# A minibinder interface with an AbiEi antitoxin domain protein

The target is an AbiEi antitoxin C-terminal domain-containing protein from Microbacteriaceae; the sequence used may represent only one domain.

Target sequence: MPRLLPTVLGPAFLPLAELCAACRDGDLIRLDDVFILVDEPDRADLRASALRTALPDVRAAEHLVAIGWTAAWIHGALDSAPWQHEMCVRADERASVRLAPRFVQRELRLRDYDEVLIAGLRVTTPRRTLHDLTRRSAHSPGFSSAEQRLARLVTGIVSPR

Starting binder sequence: HRDRDRDRDRDREDEEEEREFARFMADRLGNALREFIASGGTDPELFQQLMLLYIAFLQMLAQ

The predicted pose of the binder on its target:
Amino acid sequence: MPRLLPTVLGPAFLPLAELCAACRDGDLIRLDDVFILVDEPDRADLRASALRTALPDVRAAEHLVAIGWTAAWIHGALDSAPWQHEMCVRADERASVRLAPRFVQRELRLRDYDEVLIAGLRVTTPRRTLHDLTRRSAHSPGFSSAEQRLARLVTGIVSPR
Amino acid sequence: HRDRDRDRDRDREDEEEEREFARFMADRLGNALREFIASGGTDPELFQQLMLLYIAFLQMLAQ
């Protein structure tokens, strides 16, 4: 049966109460601030699309790059979206974008090879994401599950399961 | 000429960053392996995965 609904469903498509009711009935799954059909595969382009719906619809938002734990989530290294999303503007672009309080905005020095485009969203690569996160945890003795998942993406090593 | 010198300096800086990344990751994974052994860890699949990652970053560093 061909699909007649958008892949990512937000309040602009149906009232929020109806989306929540469908989620309670098991027809939808919540993905960050949007909903997807229960049979839809959860992958990076869906996560990036979900994040894009929360970004302002202005030209300056084209300068935003998803980083840190948000990028890790998009790449599949986290099962759940972080409570607070991390975005940046490249230091050489110097754009000013006003974001909702759930976002933390930083300025990073990124090179073109530090970014990939996923469903129209700029995201740090798995390598750059891994580097950024492990530098934050440099004083911790462990190697987290998310860092392991990113390292497998970077090295191409397949998990035995 | 100046553009060539700038490109050579950039390539050298990028190579150093790649080596620093590989060294940093190998150090972190080495510490994680030592901690796993010291804690008496018995999960052979986790140990194997950490070891494979460690070796992969050591190989990147050797190149």
């Amino acid at each position: 049966m061909p699909r007649l609904l958008p892949t990512v469903l937000g309040p602009a498509f149906l009232p929020l109460a109806e989306l929540c009711a469908a989620c309670r009935d098991g027809d939808l799954i919540r993905l960050d601030d949007v909903f997807i059909l229960v049979d839809e595969p959860d992958r990076a382009d869906l996560r990036a699309s979900a994040l894009r719906t929360a970004l302002p619809d202005v030209r300056a938002a084209e300068h935003l790059v998803a980083i840190g734990w948000t990028a890790a989530w998009i790449h599949g290294a986290l099962d759940s979206a972080p409570w607070q999303h991390e975005m940046c503007v490249r230091a050489d672009e110097r754009a000013s974008v006003r974001l909702a309080p759930r976002f933390v905005q930083r300025e990073l020095r990124l090179r073109d090879y530090d970014e990939v485009l996923i469903a129209g969203l700029r995201v740090t690569t798995p390598r750059r994401t891994l580097h950024d996160l492990t530098r934050r945890s440099a004083h911790s003795p462990g190697f987290s599950s998310a860092e392991q998942r990113l390292a497998r993406l970077v090295t191409g090593i397949v998990s035995p399961r | 000429h100046r553009d060539r010198d700038r490109d050579r300096d950039r390539d050298r800086e990028d190579e150093e960053e790649e080596r620093e990344f590989a060294r940093f990751m190998a150090d972190r994974l080495g510490n994680a392996l030592r901690e796993f052994i010291a804690s008496g860890g018995t999960d052979p699949e986790l140990f194997q995965q950490l070891m494979l990652l460690y070796i992969a970053f050591l190989q990147m560093l050797a190149q």

The site spans two helical stretches of the target, Arg127 to Ser137 and Glu147 to Thr155, and the loop between them, which carries Pro141, Gly142 and Phe143. Arg111 and Tyr113 form one edge, and the tail around Ile157 and Pro160 forms another. The binder is a 63-residue minibinder with two helices, so every residue numbered above 100 belongs to the target.

All structures and binding outcomes here are computational predictions, not experimental measurements. Each variant is made from, and compared with, the best design so far, called the incumbent.

## Helix 1 along the site

When Ala32Ile is introduced, the predicted complex is about as tight as before, and the starting design stays. Ala32, on binder helix 1, only grazes target Pro141 and Phe143, whereas isoleucine rests against Gly142 and Phe143. There appears to be room for a larger side chain, but little reward for filling it.

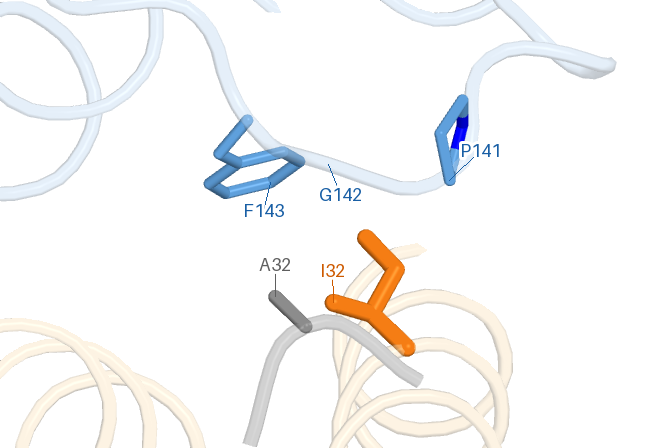
Ala32Ile beside target Pro141, Gly142 and Phe143, with the old side chain gray, the new one orange and target residues blue. The close-ups each come from a single predicted structure, whose polar contacts are dashed; the text counts only contacts that most of the models share.

With Phe24Ile/Arg28Gln, the binder is expected to bind far less tightly. In the incumbent, Phe24 lies against target Thr134 and Arg135, while Arg28 hydrogen-bonds to Ser137 and the backbone of Ser140 and Gly142. The variant cannot be placed reliably. Glutamine lacks arginine's reach and charge, and isoleucine lacks the flat ring, so either mutation could be responsible.

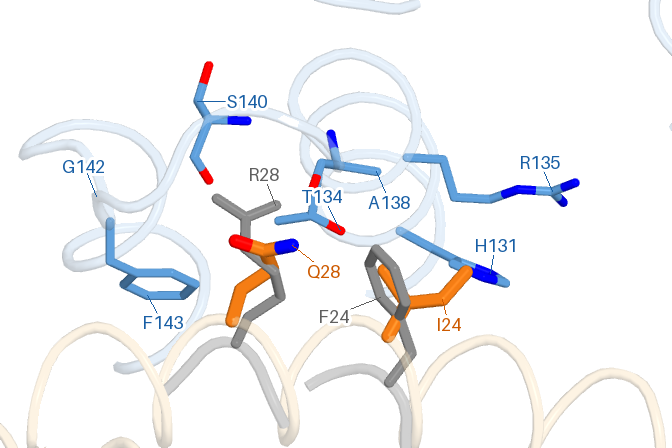
Phe24Ile/Arg28Gln overlaid on the incumbent's pose, near target Thr134, Arg135, Ser140 and Gly142.

The Glu17Asp variant's predicted affinity increases, and it becomes the incumbent. Aspartate keeps the salt bridge to target Arg111 and adds a hydrogen bond to Tyr113 and a backbone hydrogen bond to Arg127. Elsewhere, binder Phe21 gains contact with Leu130, and Gln49 hydrogen-bonds to Arg152. The same charge on a shorter side chain may let helix 1 settle closer.

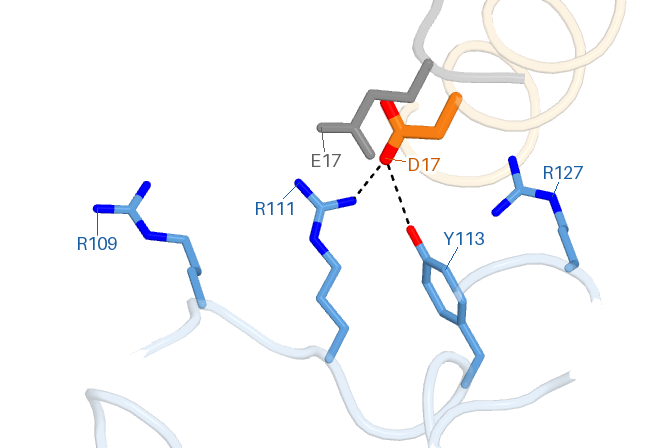
Glu17Asp with target Arg111, Tyr113 and Arg127.

## The central patch and its borders

Between the incumbent and the Glu18Asp/Phe57Gln variant, the better predicted binder is the incumbent, by far. Binder Glu18 only brushes Arg127, but Phe57, on helix 2, sits against target Ala151, Val154 and Thr155. The variant has no dependable binding mode. A polar amide on this largely nonpolar patch is the likelier cause, although neither mutation is tested alone.

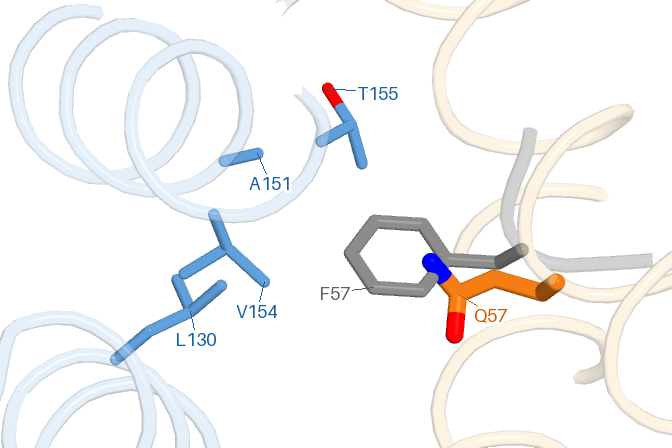
Phe57Gln overlaid on the incumbent's pose, near target Leu130, Ala151, Val154 and Thr155.

When Ala56Leu is introduced, the modelled complex is much weaker. Ala56, on helix 2, touches target Thr155; leucine keeps that contact and reaches Ile157. Binder Phe21 also gains Val154, while Gln49 loses Pro160. The contacts do not readily explain so large a loss, though the added bulk may displace helix 2 from the target's tail.

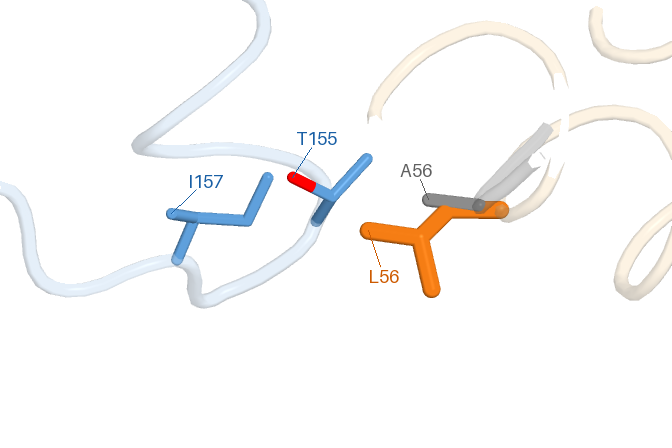
Ala56Leu with target Thr155 and Ile157.

With Leu29Gln, binding is expected to be far weaker. Leu29, on helix 1, rests on target Phe143, and the variant finds no convincing position on the target. Glutamine is similar in size but polar, which suggests that the aromatic ring needs a hydrocarbon partner here.

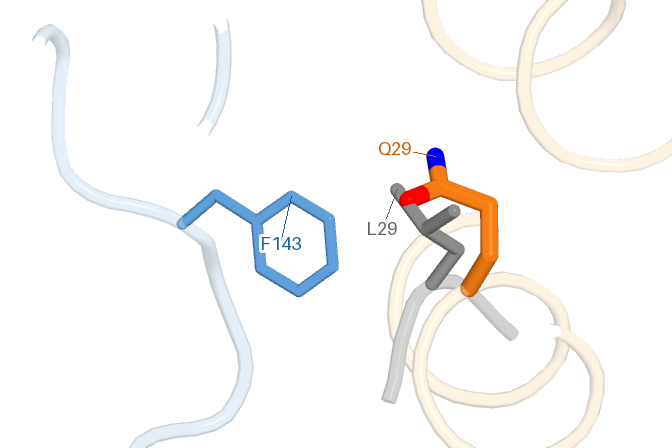
Leu29Gln with target Phe143.

The Arg28Val variant's computed affinity falls steeply. In the incumbent, Arg28 hydrogen-bonds to target Ser137 and the backbone of Ser140 and Gly142, and forms a salt bridge with Glu147. Valine's short, nonpolar side chain can do none of this, and no reliable complex emerges. Arginine probably anchors helix 1 to the loop.

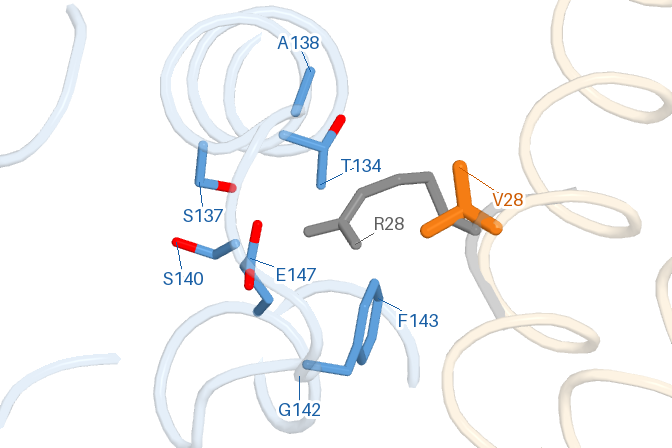
Arg28Val overlaid on the incumbent's pose, near target Ser137, Ser140, Gly142 and Glu147.

Of the incumbent and the Phe21Tyr/Leu53Met variant, the incumbent is predicted to bind far better. Phe21, on helix 1, nests among target Arg127, Leu130 and His131, and Leu53, on helix 2, covers Ala151 and Arg152. The variant's placement is uncertain, and this comparison cannot separate the added hydroxyl from the more flexible methionine.

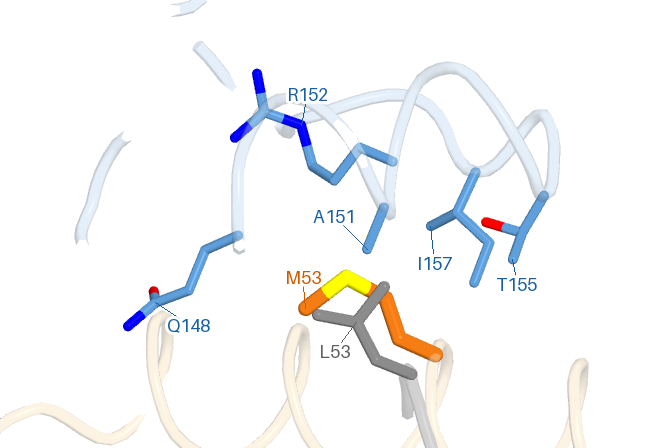
Leu53Met with target Gln148, Ala151, Arg152 and Thr155.

## The Pro141 loop and the target's tail

When Glu35Phe is introduced, the predicted complex is tighter, and the mutation is carried forward with Glu17Asp. Both side chains, late in helix 1, lie against target Pro141. The only contact change is a lost hydrogen bond between binder Asp14 and Tyr113, which does not explain the gain. An aromatic face plausibly suits the proline ring better than a charged side chain does.

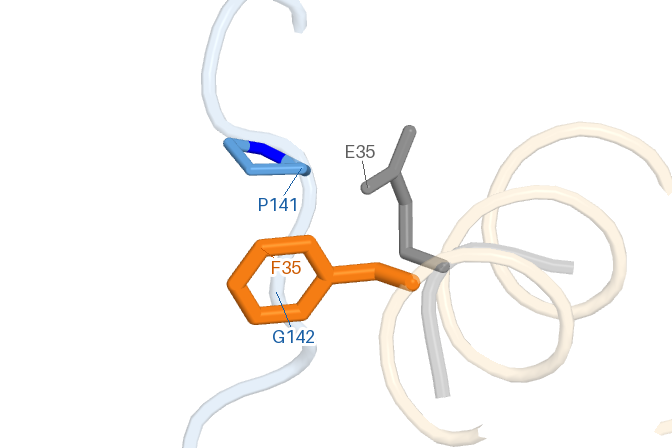
Glu35Phe with target Pro141 and Gly142.

With Leu29Ile/Leu52Glu, the binder is expected to bind about as tightly, so the incumbent stays. Ile29 preserves the contact with target Phe143, consistent with a need for nonpolar character there. On helix 2, Glu52 only skims Ile157, where leucine was packed. Binder Arg28 loses its hydrogen bond to Ser137 and Gln49 leaves Pro160, at no evident net cost.

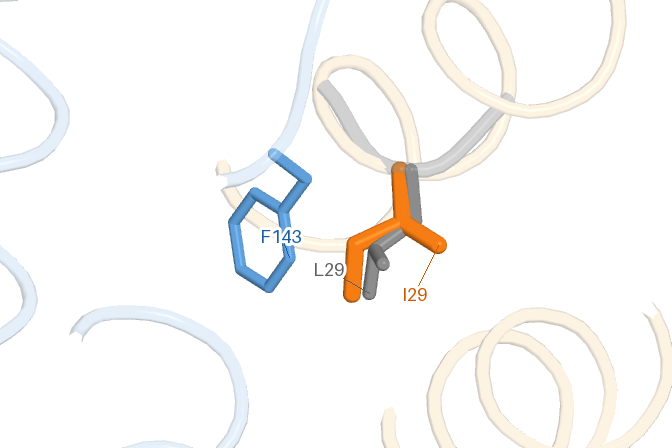
Leu29Ile with target Phe143.

The Leu50Ile variant's predicted affinity decreases sharply. Leu50, on helix 2, fits against target Phe143 and Gln148, whereas isoleucine makes no lasting contact. Binder Gln49 loses Pro160, although Arg28 gains packing with Phe143. Because the two side chains are isomers, shape is the likely cause: branching next to the backbone may keep isoleucine from following this surface.

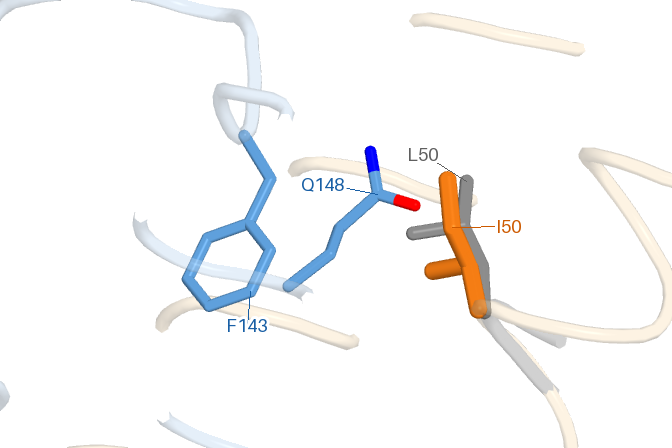
Leu50Ile with target Phe143 and Gln148.

Between the incumbent and the Glu45Asp/Gln49Arg variant, the predictions strongly favor the incumbent. On helix 2, Glu45 is just within reach of target Arg161, and Gln49 leans on Pro160. The variant has no well-defined position. Arginine may be repelled by the nearby Arg152 and Arg161, but an effect of shortening residue 45 cannot be excluded.

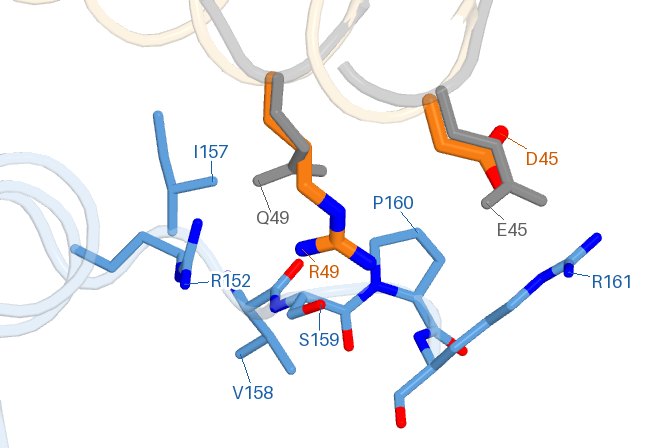
Glu45Asp/Gln49Arg overlaid on the incumbent's pose, near target Arg152, Pro160 and Arg161.

When Asn31Tyr is introduced, the modelled complex is about equally tight, and the mutation is not kept. Asn31, on helix 1, hardly meets target Pro141, while tyrosine lies against it. Binder Glu18 gains a salt bridge to Arg127, but Arg28 loses its hydrogen bond to Ser137. These changes may offset one another.

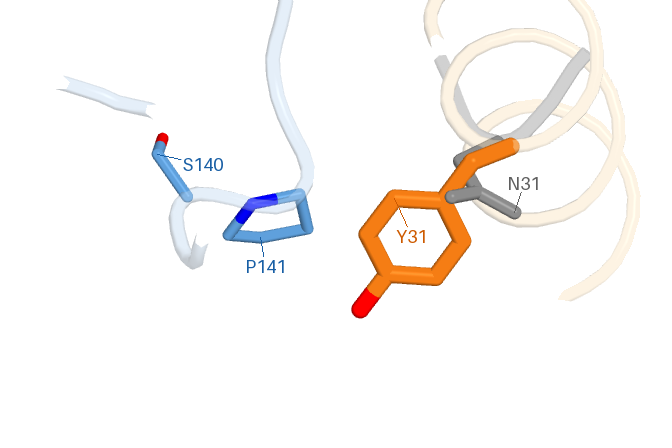
Asn31Tyr with target Ser140 and Pro141.

## The His131 helix and the flanks of the site

With Phe24Gln/Met25His, the binder is expected to bind much less tightly. Phe24 covers target His131, Thr134 and Arg135, and its neighbor Met25 reaches Leu130, Thr134 and Phe143. The variant yields no trustworthy complex. A rigid, polar histidine may fit methionine's mostly nonpolar surroundings poorly, though the effects of the two mutations are not separated.

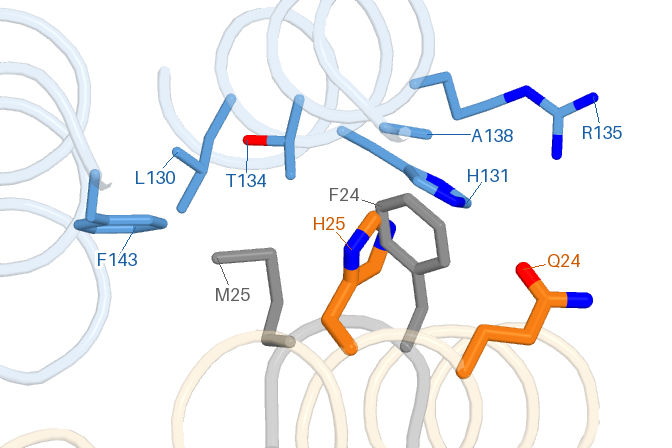
Phe24Gln/Met25His overlaid on the incumbent's pose, near target Leu130, His131, Thr134, Arg135 and Phe143.

The Glu13Asn variant's computed affinity is roughly maintained, and the incumbent stays. Glu13, early in helix 1, has only marginal contact with target Arg111, and asparagine has no consistent partner. Binder Glu18 gains packing and a salt bridge with Arg127. Position 13 seems to contribute little in this design.

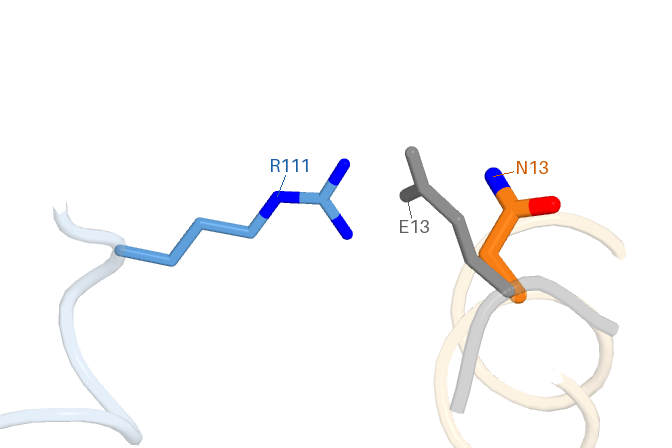
Glu13Asn with target Arg111.

Of the incumbent and the Asp14Arg/Phe24Glu variant, the better predicted binder is the variant, and both mutations are carried forward. Arg14 lies against target Tyr113, which aspartate scarcely reached. Glu24 gives up phenylalanine's contact with Thr134 but stays against His131, hydrogen-bonds to it and forms a salt bridge with Arg135.

Nearby, binder Glu20 also pairs with Arg135. Asp17 gains packing with Tyr113 and loses its backbone hydrogen bond to Arg127, while Arg28 exchanges bonds to the backbone of Ser137 and Ser140 for bonding to that of Thr134. An acid plausibly complements the polar, basic surface of His131 and Arg135, but the gain can be credited only to the pair of mutations.

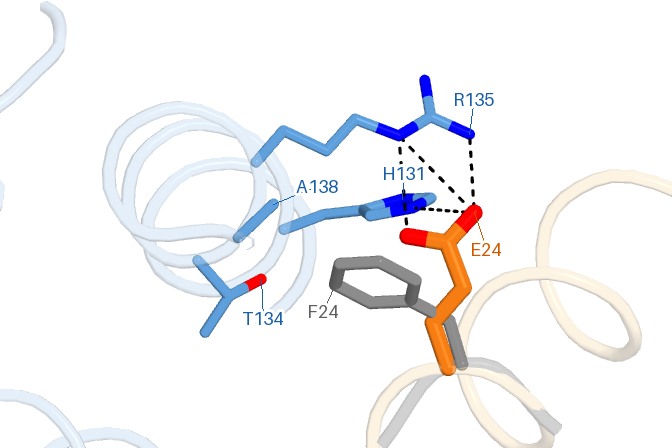
Phe24Glu with target His131, Thr134 and Arg135.

When Gln49Ser is introduced, predicted binding is essentially no different, and glutamine is retained. Serine trades the contact with target Pro160 for a hydrogen bond to Arg152, and binder Leu52 loses Ile157. This helix 2 position appears to accept neutral polar side chains of different lengths.

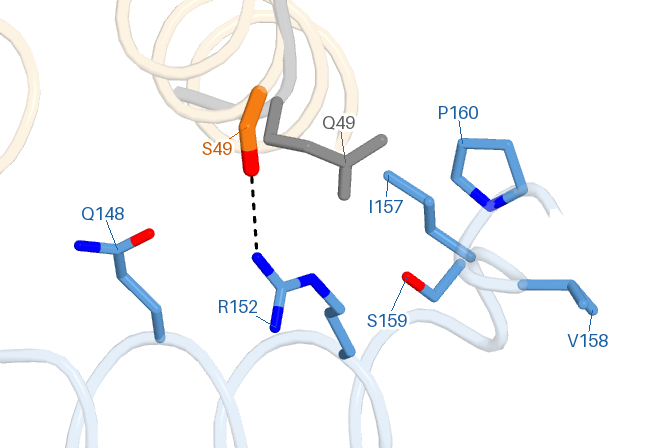
Gln49Ser with target Arg152, Ile157 and Pro160.

With Phe21Tyr alone, the binder is expected to bind far less tightly. Phe21 is surrounded by target Arg127, Leu130, His131 and Val154, and the tyrosine variant cannot be positioned with confidence. The pocket probably lacks either room or a hydrogen-bond partner for the hydroxyl. This mutation could account for the earlier Phe21Tyr/Leu53Met result, leaving the effect of Leu53Met unknown.

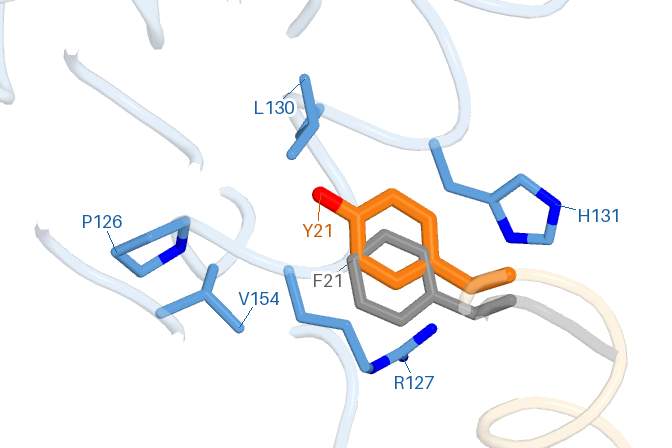
Phe21Tyr overlaid on the incumbent's pose, near target Arg127, Leu130, His131 and Val154.

The Arg14Lys variant's predicted affinity is about unchanged, and arginine stays. Lysine lies against target Tyr113 as arginine does. Both are long and positively charged, features that suit an aromatic ring, so arginine's guanidinium group appears dispensable here.

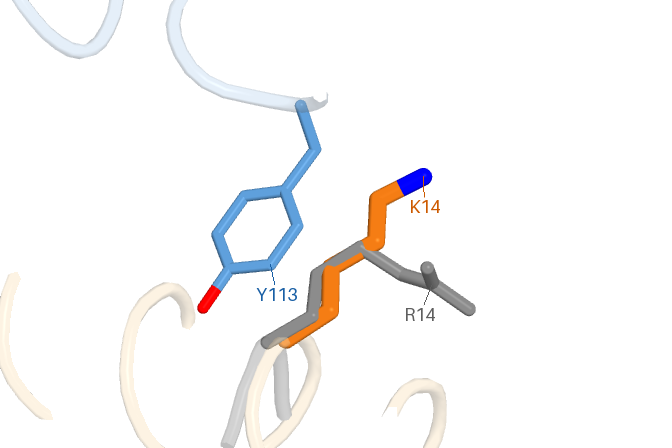
Arg14Lys with target Tyr113.

## The whole interface

The best design is Asp14Arg/Glu17Asp/Phe24Glu/Glu35Phe. It is predicted to bind far better than the starting design, and its interface is modelled with confidence.

Final binder sequence: HRDRDRDRDRDREREEDEREFAREMADRLGNALRFFIASGGTDPELFQQLMLLYIAFLQMLAQ

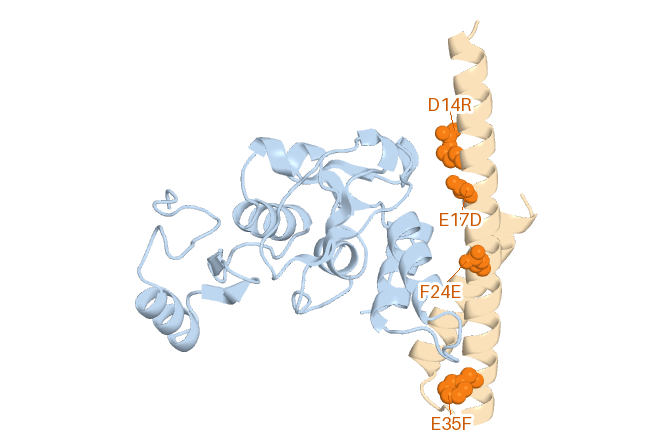
The final complex, with the target pale blue, the binder pale orange and side chains that differ from the start as orange spheres.

At the center, the predictions favor closely fitted nonpolar side chains. Single mutations support phenylalanine at binder position 21 beside target Leu130 and Val154, leucine at 50 beside Gln148, and a small residue at 56 against Thr155. Position 29 favors an aliphatic partner for Phe143, with isoleucine tolerated in a double mutant. Met25, Leu53 and Phe57 also appear worth keeping, although that evidence comes only from paired mutations.

Around this center, the predictions favor arginine at 28 to engage the target's loop backbone and Glu147, aspartate at 17 near Tyr113, and phenylalanine at 35 over Pro141. They also favor glutamate at 24, facing His131 and Arg135, combined with a long basic residue at 14 against Tyr113. Binder positions 13, 31, 32 and 52 tolerate the mutations tried without benefit, as 49 does serine.

The changes to avoid, on these predictions, are a hydroxyl on the ring at 21, loss of arginine at 28, a polar residue at 29, branching next to the backbone at 50 and added bulk at 56. Polar residues at 25 or 57 and a positive charge at 49 are suspect on weaker evidence. Extra contacts alone do not reliably improve predicted binding; each side chain's shape and polarity appear to matter more.